# Side-chain swaps in a minibinder for Rpo11

The target was subunit Rpo11 of the DNA-directed RNA polymerase from a Micrarchaeota archaeon: MDVEIKLIKKEKTELEFEIAGADPTIPELLVEKLNEAAGVEDAAYKVEHPIVGSPRIYVKVKRGDPVAAVEKAAESLGKEIGELRKSVSGMKA

The starting design was an 89-residue minibinder with three helices: MDARSIYRRLRRLVRRLRRRSLSRRGRELVRLLELLLFEFELSYIVRRILIESIDGSNDPRARRRYRREERRFERVARRLERFLERFEG

Structure prediction before any mutation:
Amino acid sequence: MDVEIKLIKKEKTELEFEIAGADPTIPELLVEKLNEAAGVEDAAYKVEHPIVGSPRIYVKVKRGDPVAAVEKAAESLGKEIGELRKSVSGMKA
Amino acid sequence: MDARSIYRRLRRLVRRLRRRSLSRRGRELVRLLELLLFEFELSYIVRRILIESIDGSNDPRARRRYRREERRFERVARRLERFLERFEG
Repeated sequence: MDVEIKLIKKEKTELEFEIAGADPTIPELLVEKLNEAAGVEDAAYKVEHPIVGSPRIYVKVKRGDPVAAVEKAAESLGKEIGELRKSVSGMKA
Repeated sequence: MDARSIYRRLRRLVRRLRRRSLSRRGRELVRLLELLLFEFELSYIVRRILIESIDGSNDPRARRRYRREERRFERVARRLERFLERFEG
């Protein structure tokens, strides 16, 4: 099953999208990062149907572009994961 | 072969390995591969959101952001390629 993205809503300060087929911790960690950001008013994720549904991510920013907020949160998360990966790789003989 | 095909193969490999009892080295390999797959998925998701959010606009800032994410995705994809080459080469 491939990773799929479905844009549900894109407004001036709101964004909602659905992620199918990815590791379920990605939406969890993205929402966590988004809620830590000062410019984000609210972020949440849910699975509308636990068996057949995919995680939906909602984000509302105080101002500016909600897509940019997701980019910044993902960049922060990606840096953390990359550092962990390099730590694991650096342990080889 | 393309990055998505490599991603699918490695994802299936991880699923098989997690169902088995592994040596210490085997567990370290799975951990590394899981981090690589996470990075790939994250970068792919962001790239897709940017593509879907460009709604016919010729905004140079939006196009610059897309190109930046595309290059990030390519770097992660090349890491997956090199991993597969070492493992299956």

The binder's second helix lay across the target's helices and strands, over a hydrophobic surface including Ile5, Ile19, Ile26, Leu77 and Ile81. Its outer helices reached charged target residues such as Asp2, Glu71 and Glu75. All structures and binding outcomes here are computer predictions, not measurements. Each variant was built on and compared with the best design so far, called the reference.

## Arg4→Met/Phe38→Met

Binder Arg4, in the first helix, formed a salt bridge with target Asp2, while Phe38, in the second, touched target Ile26, Leu29, Leu77 and Ile81. The variant ranked higher and became the reference. Met4 rested against Asp2, and Met38 kept Ile26 and Ile81. Flexible methionine may have fitted more easily than a rigid ring, but neither swap was tested alone.

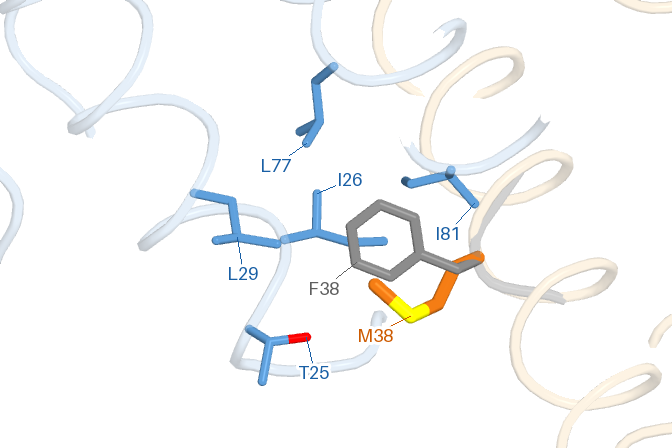
Phe38→Met near target Ile26, Leu29, Leu77 and Ile81, with the old side chain gray, the new one orange and target residues blue. The close-ups each come from a single predicted structure, whose polar contacts are dashed; the description keeps to bonds found in a majority of the models.

## Glu28→Gln/Glu41→Arg/Arg65→Pro/Arg68→Asp

In the second helix, Glu28 grazed target Val88, and Glu41 met target Ala22, Ile26 and the Asp23 backbone. In the third, Arg65 paired with target Asp65 and Glu71, while Arg68 had no stable partner. The variant came out far behind in the prediction, with no reliable binding geometry. Charge reversals and a helix-breaking proline were all plausible causes.

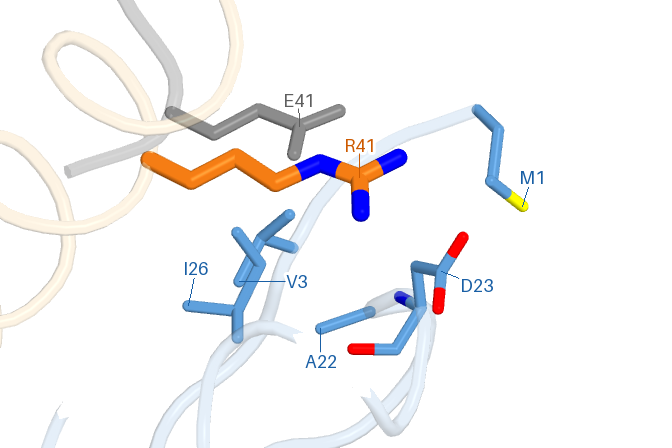
Glu41→Arg near target Ala22, Asp23 and Ile26.

## Glu52→Leu/Ser53→Tyr

Late in the second helix, Glu52 touched target Leu7 and Ser53 touched target Lys10. The pair was predicted to be harmless but no help, and was not kept. Leu52 added target Ile5 and Tyr53 added Val67, so extra packing did not automatically pay.

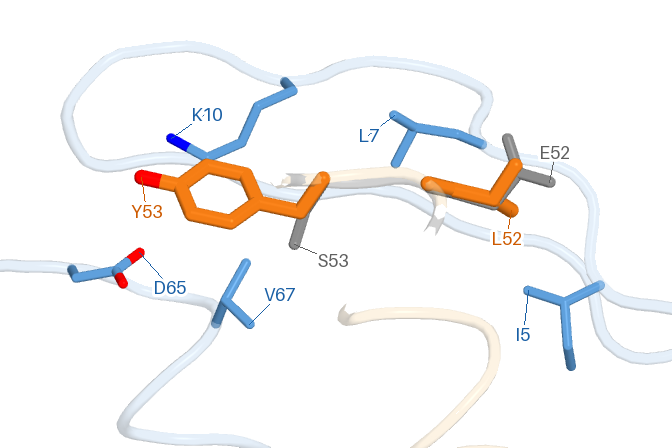
Ser53→Tyr/Glu52→Leu near target Ile5, Leu7, Lys10 and Val67.

## Ile45→Tyr/Leu50→Lys

Ile45 sat on the target's strand residues Ile5 and Ile19, and Leu50 leaned on target Glu71. These swaps were predicted to diminish binding sharply, and the complex could not be modelled with confidence. Tyrosine may have been too bulky for the strand surface, though lysine could also have contributed.

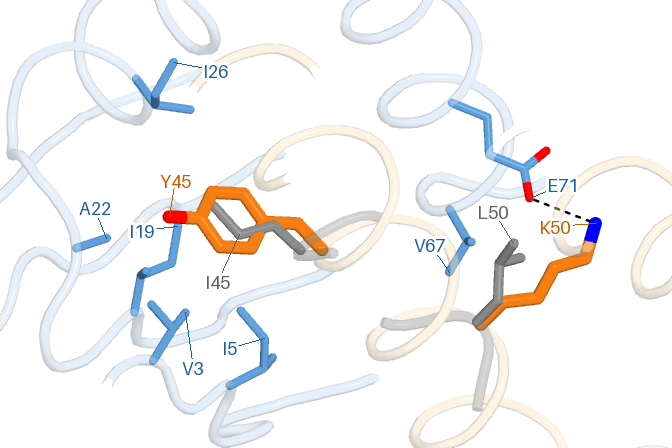
Ile45→Tyr/Leu50→Lys near target Ile5, Ile19, Val67 and Glu71.

## Leu50→Phe

Here Leu50, beside target Glu71, changed alone. The variant ranked lower, although Phe50 reached target Val67 as well as Glu71. A larger ring with no polar group may have been a poor neighbor for the carboxylate.

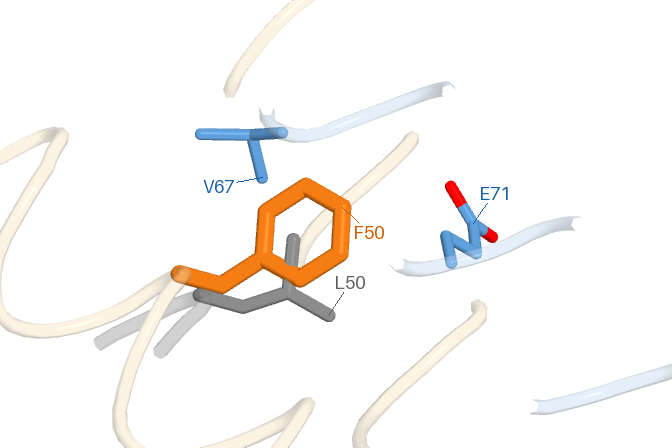
Leu50→Phe near target Val67 and Glu71.

## Leu35→Tyr/Arg65→Gly

Leu35 lay against target Ile81, Leu84 and Arg85, and binder Arg65 paired with target Asp65 and Glu71. The prediction came out level, so the reference stayed. Tyr35 added target Val88, while Gly65 gave up the salt bridges. Either both swaps mattered little or their effects cancelled.

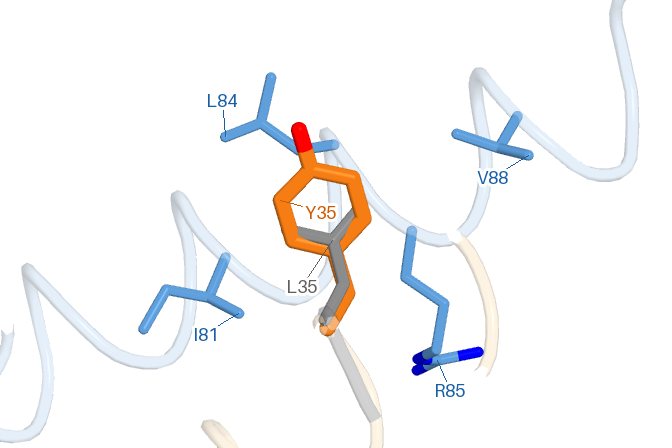
Leu35→Tyr near target Ile81, Leu84, Arg85 and Val88.

## Glu39→Gly

Glu39, midway along the second helix, touched target Ile81, hydrogen-bonded to the Gly82 backbone and formed a salt bridge with Arg85. Removing its side chain was predicted to be harmful. Gly39 only brushed Ile81. The lost polar bonds probably mattered, as might glycine's tendency to loosen helices.

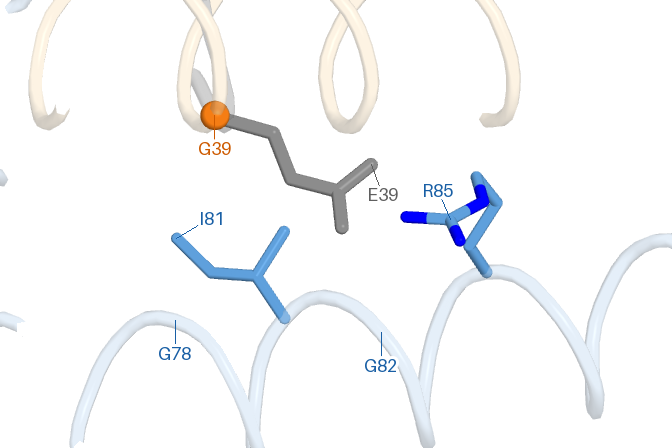
Glu39→Gly near target Ile81, Gly82 and Arg85.

## Leu36→Lys

One helical turn earlier, Leu36 rested on target Arg85. This variant ranked much lower. Lys36 still touched the arginine but brought a positive charge close to it, so repulsion was the likely cost.

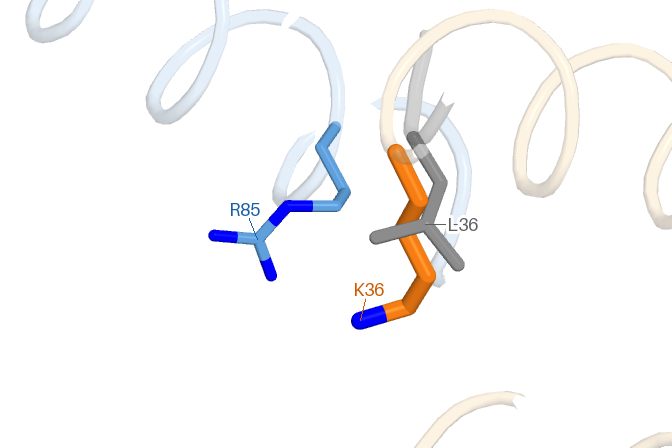
Leu36→Lys near target Arg85.

## Tyr7→Asn

Tyr7, in the first helix, covered target Val3. The swap came out behind in the prediction. The shorter, polar Asn7 hardly reached the valine, and new contacts to it from binder Met4 and Glu41 apparently could not replace the ring.

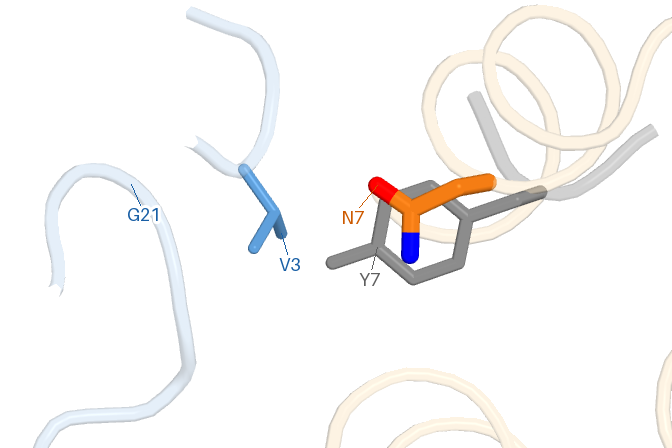
Tyr7→Asn near target Val3 and Gly21.

## Glu41→Gly

Glu41 lay against target Ala22 and Ile26 and hydrogen-bonded to the Asp23 backbone. Glycine was predicted to diminish binding greatly. Only a faint touch on Ile26 remained, and binder Tyr7 and Arg11 lost contacts with target Val3 and Met1. The glutamate probably anchored this whole corner.

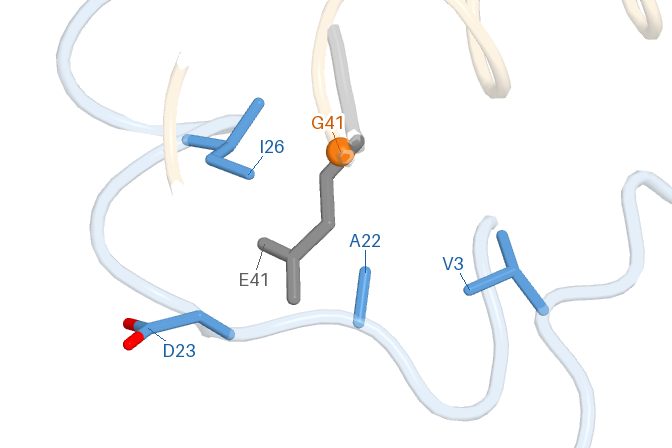
Glu41→Gly near target Ala22, Asp23 and Ile26.

## Leu50→Asp

The reference still had Leu50 against target Glu71. With aspartate there, the design fell far behind in the prediction. Asp50 put a negative charge beside the glutamate, and the probable repulsion outweighed new packing elsewhere.

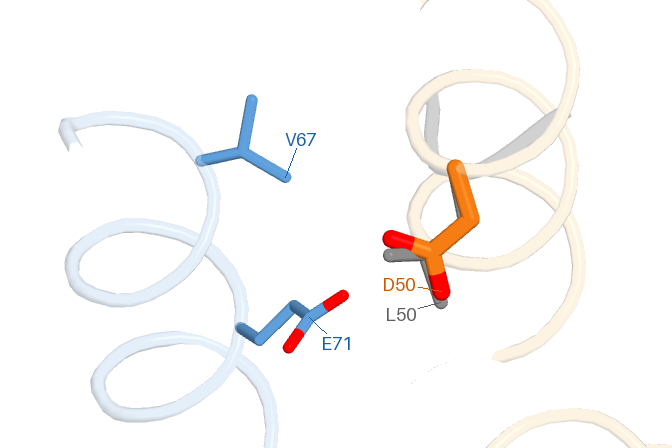
Leu50→Asp near target Val67 and Glu71.

## Leu32→Ile

Leu32, early in the second helix, touched target Arg85. The swap was predicted to boost binding and was carried forward. Ile32 kept Arg85 and added Val88 and Ser89. Branching closer to the backbone seemed to suit this stretch of the target's last helix.

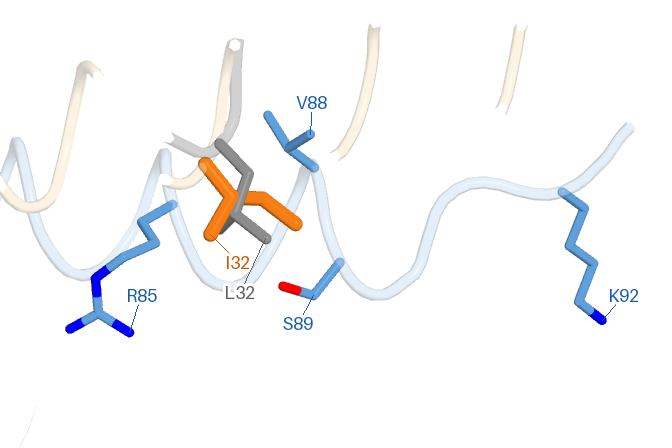
Leu32→Ile near target Arg85, Val88 and Ser89.

## Ser53→Glu

Ser53 now only skimmed target Lys10 and Val67. The variant ranked lower. Glu53 pressed against both but formed no salt bridge with the lysine, so its charge may have lacked a partner in this setting.

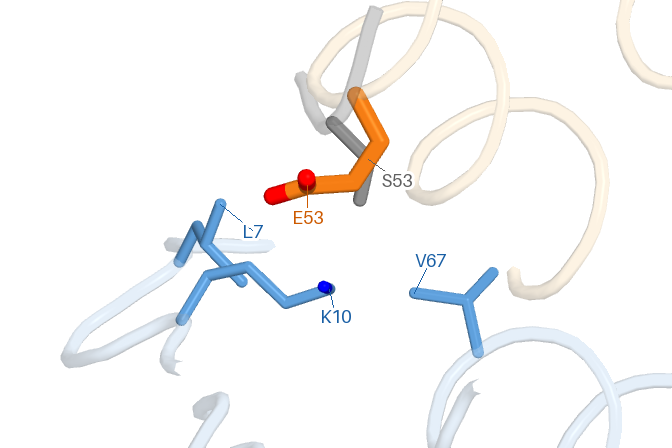
Ser53→Glu near target Leu7, Lys10 and Val67.

## Glu28→Gln/Glu69→Ala

Glu28 lightly touched target Val88 and Met91, and Glu69, in the third helix, had no lasting contact. The pair was predicted to be helpful and joined the reference. Gln28 hydrogen-bonded to the backbones of Val88 and Met91, plausibly because an amide can donate bonds that a carboxylate cannot. Ala69 made no stable contact, but removing an acid that had started out near target Glu71 could also have helped.

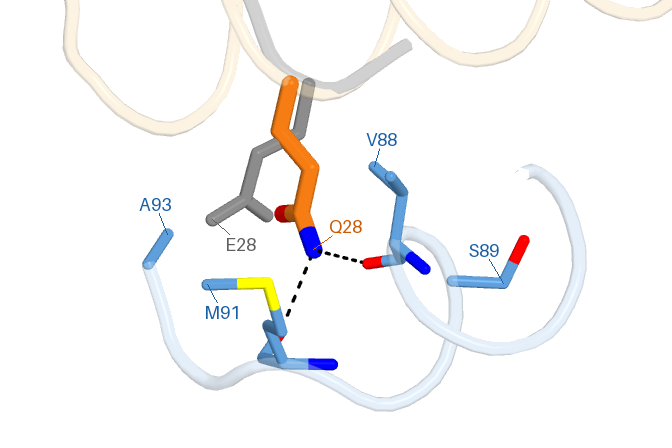
Glu28→Gln near target Val88 and Met91.

## Ile32→Val/Leu50→Tyr/Ser53→Glu/Arg65→Gly

Ile32 touched target Arg85, Val88 and Ser89. Leu50 now sat on target Val67, Ser53 met Lys10, and binder Arg65 paired with target Asp65. The combination came out ahead in the prediction and became the reference.

Val32 kept the same partners. Tyr50 touched Val67 and hydrogen-bonded to Glu71, which phenylalanine could not do. Glu53, unfavorable alone, now formed a salt bridge with Lys10, despite lying near target Asp65. Gly65 left the interface, and binder Arg68 settled against Glu71. The swaps may have depended on one another, and this variant could not apportion the credit.

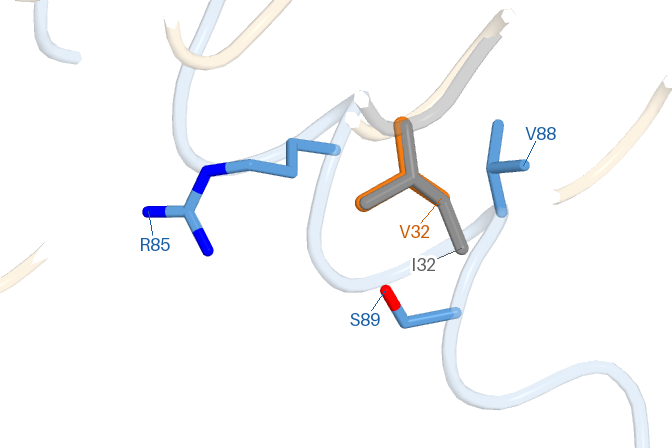
Ile32→Val near target Arg85, Val88 and Ser89.

## Ile49→Leu/Tyr50→Leu/Ile51→Arg/Ile54→Leu

Ile49 touched target Phe17 and Val67, and Tyr50 met Val67 and bonded to Glu71. Ile51 and Ile54 had no regular target partners. The variant ranked about level and was set aside. Leu49 met target Ile5, Phe17 and Val70, Leu50 kept the packing without the hydrogen bond, and the other two stayed off the interface. Tyrosine's bond therefore seemed dispensable, at least in this combination.

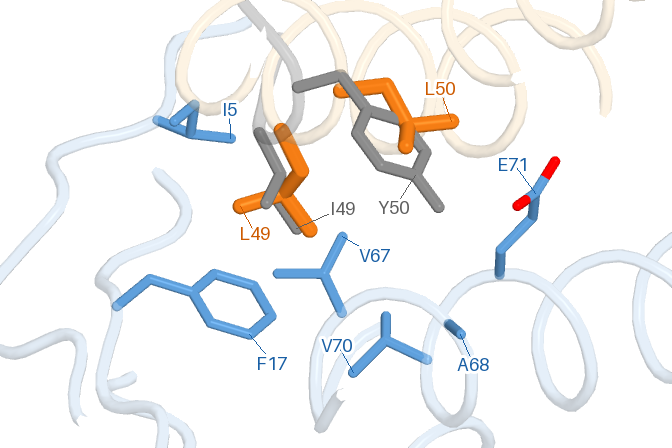
Ile49→Leu/Tyr50→Leu near target Ile5, Phe17, Val67, Val70 and Glu71.

## Gly65→Arg

Binder Gly65 made no steady contact with the target. Restoring the original arginine was predicted to diminish binding. Arg65 merely grazed target Asp65, and binder Arg68 lost its packing against Glu71. The long side chain may have disturbed its neighbor for little return.

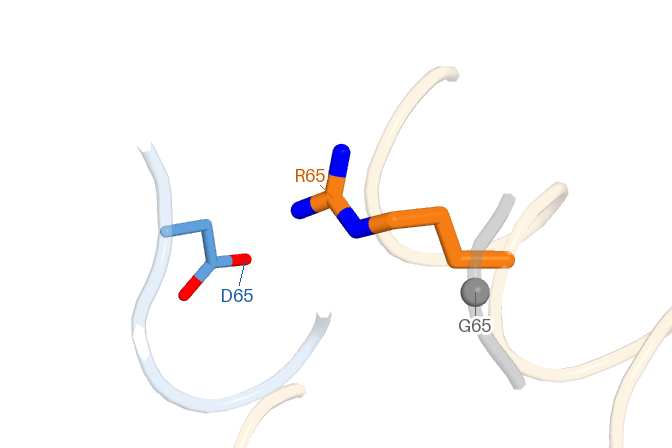
Gly65→Arg near target Asp65.

## Gly65→Arg/Arg68→Lys

The same swap at the noncontacting Gly65 came with one at Arg68, which lay against target Glu71 in a salt bridge. The variant ranked far lower. Arg65 did pair with target Asp65, but Lys68 scarcely reached Glu71 or Glu75, and the salt bridges from binder Arg11 and Glu53 disappeared. The steeper drop than with Gly65→Arg alone suggested that position 68 needed arginine's reach and broad charged tip.

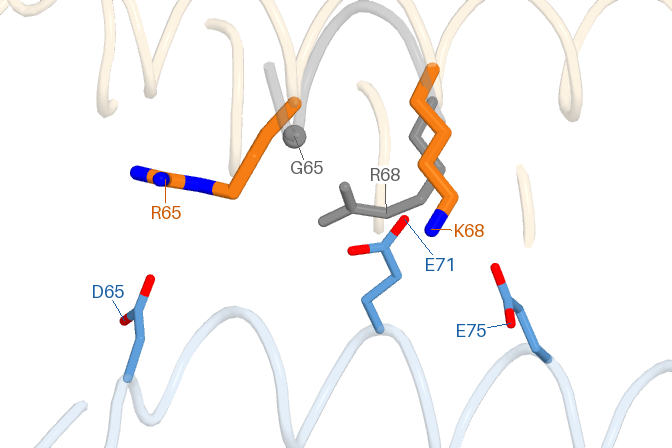
Arg68→Lys/Gly65→Arg near target Asp65, Glu71 and Glu75.

## Glu34→Arg

Glu34, in the second helix, had no consistent target partner. The swap was predicted to be neutral and was not adopted. Arg34 formed a salt bridge with target Asp23, perhaps too exposed to water to add much.

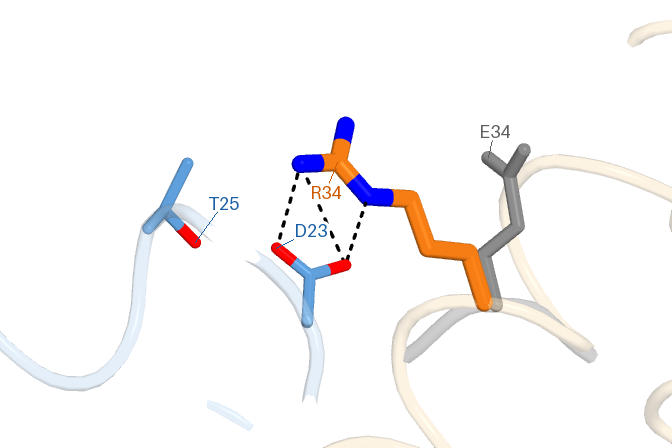
Glu34→Arg near target Asp23 and Thr25.

## The resulting design

The best design carried Arg4→Met/Glu28→Gln/Leu32→Val/Phe38→Met/Leu50→Tyr/Ser53→Glu/Arg65→Gly/Glu69→Ala. It ranked far higher than the start, with a confidently predicted interface.

Its sequence was: MDAMSIYRRLRRLVRRLRRRSLSRRGRQLVRVLELLLMEFELSYIVRRIYIEEIDGSNDPRARRGYRRAERRFERVARRLERFLERFEG

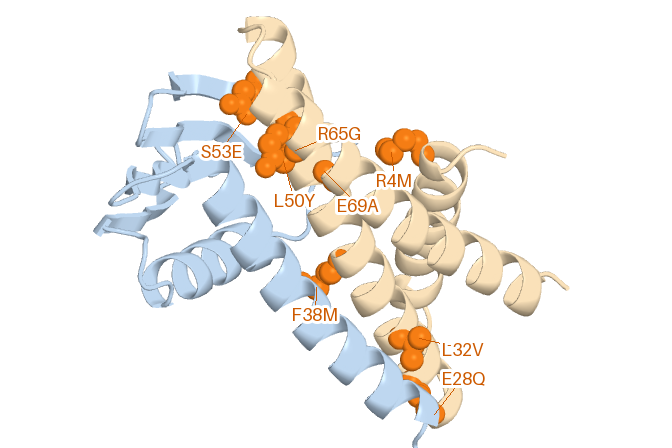
The whole final complex, with the target pale blue, the binder pale orange and side chains that differ from the start as orange spheres.

## What this target wants

The predictions favored a second helix with a hydrophobic face. Binder Leu35, Met38, Leu42, Ile45 and Ile49 covered the surface running from target Ile81 through Ile26 to Ile19 and Phe17. A residue branched near the backbone suited position 32, by target Val88, and Tyr7 supplied a useful ring over target Val3.

Around that core, the predictions favored well-placed polar groups: Glu41 at the target's Asp23 backbone, Glu39 at Arg85, and Arg68 at Glu71, with a small residue at binder position 65 once Arg68 was engaged. Gln28, Tyr50 and Glu53 helped only as parts of combinations, and leucine remained a workable choice at 50.

They disfavored a positive charge at binder position 36 beside target Arg85, an acid or phenylalanine at 50 beside target Glu71, and shrinking binder Tyr7, Glu39, Glu41 or Arg68. Extra packing or a salt bridge at the rim often brought no predicted gain, while matching local charge and keeping the anchors mattered more.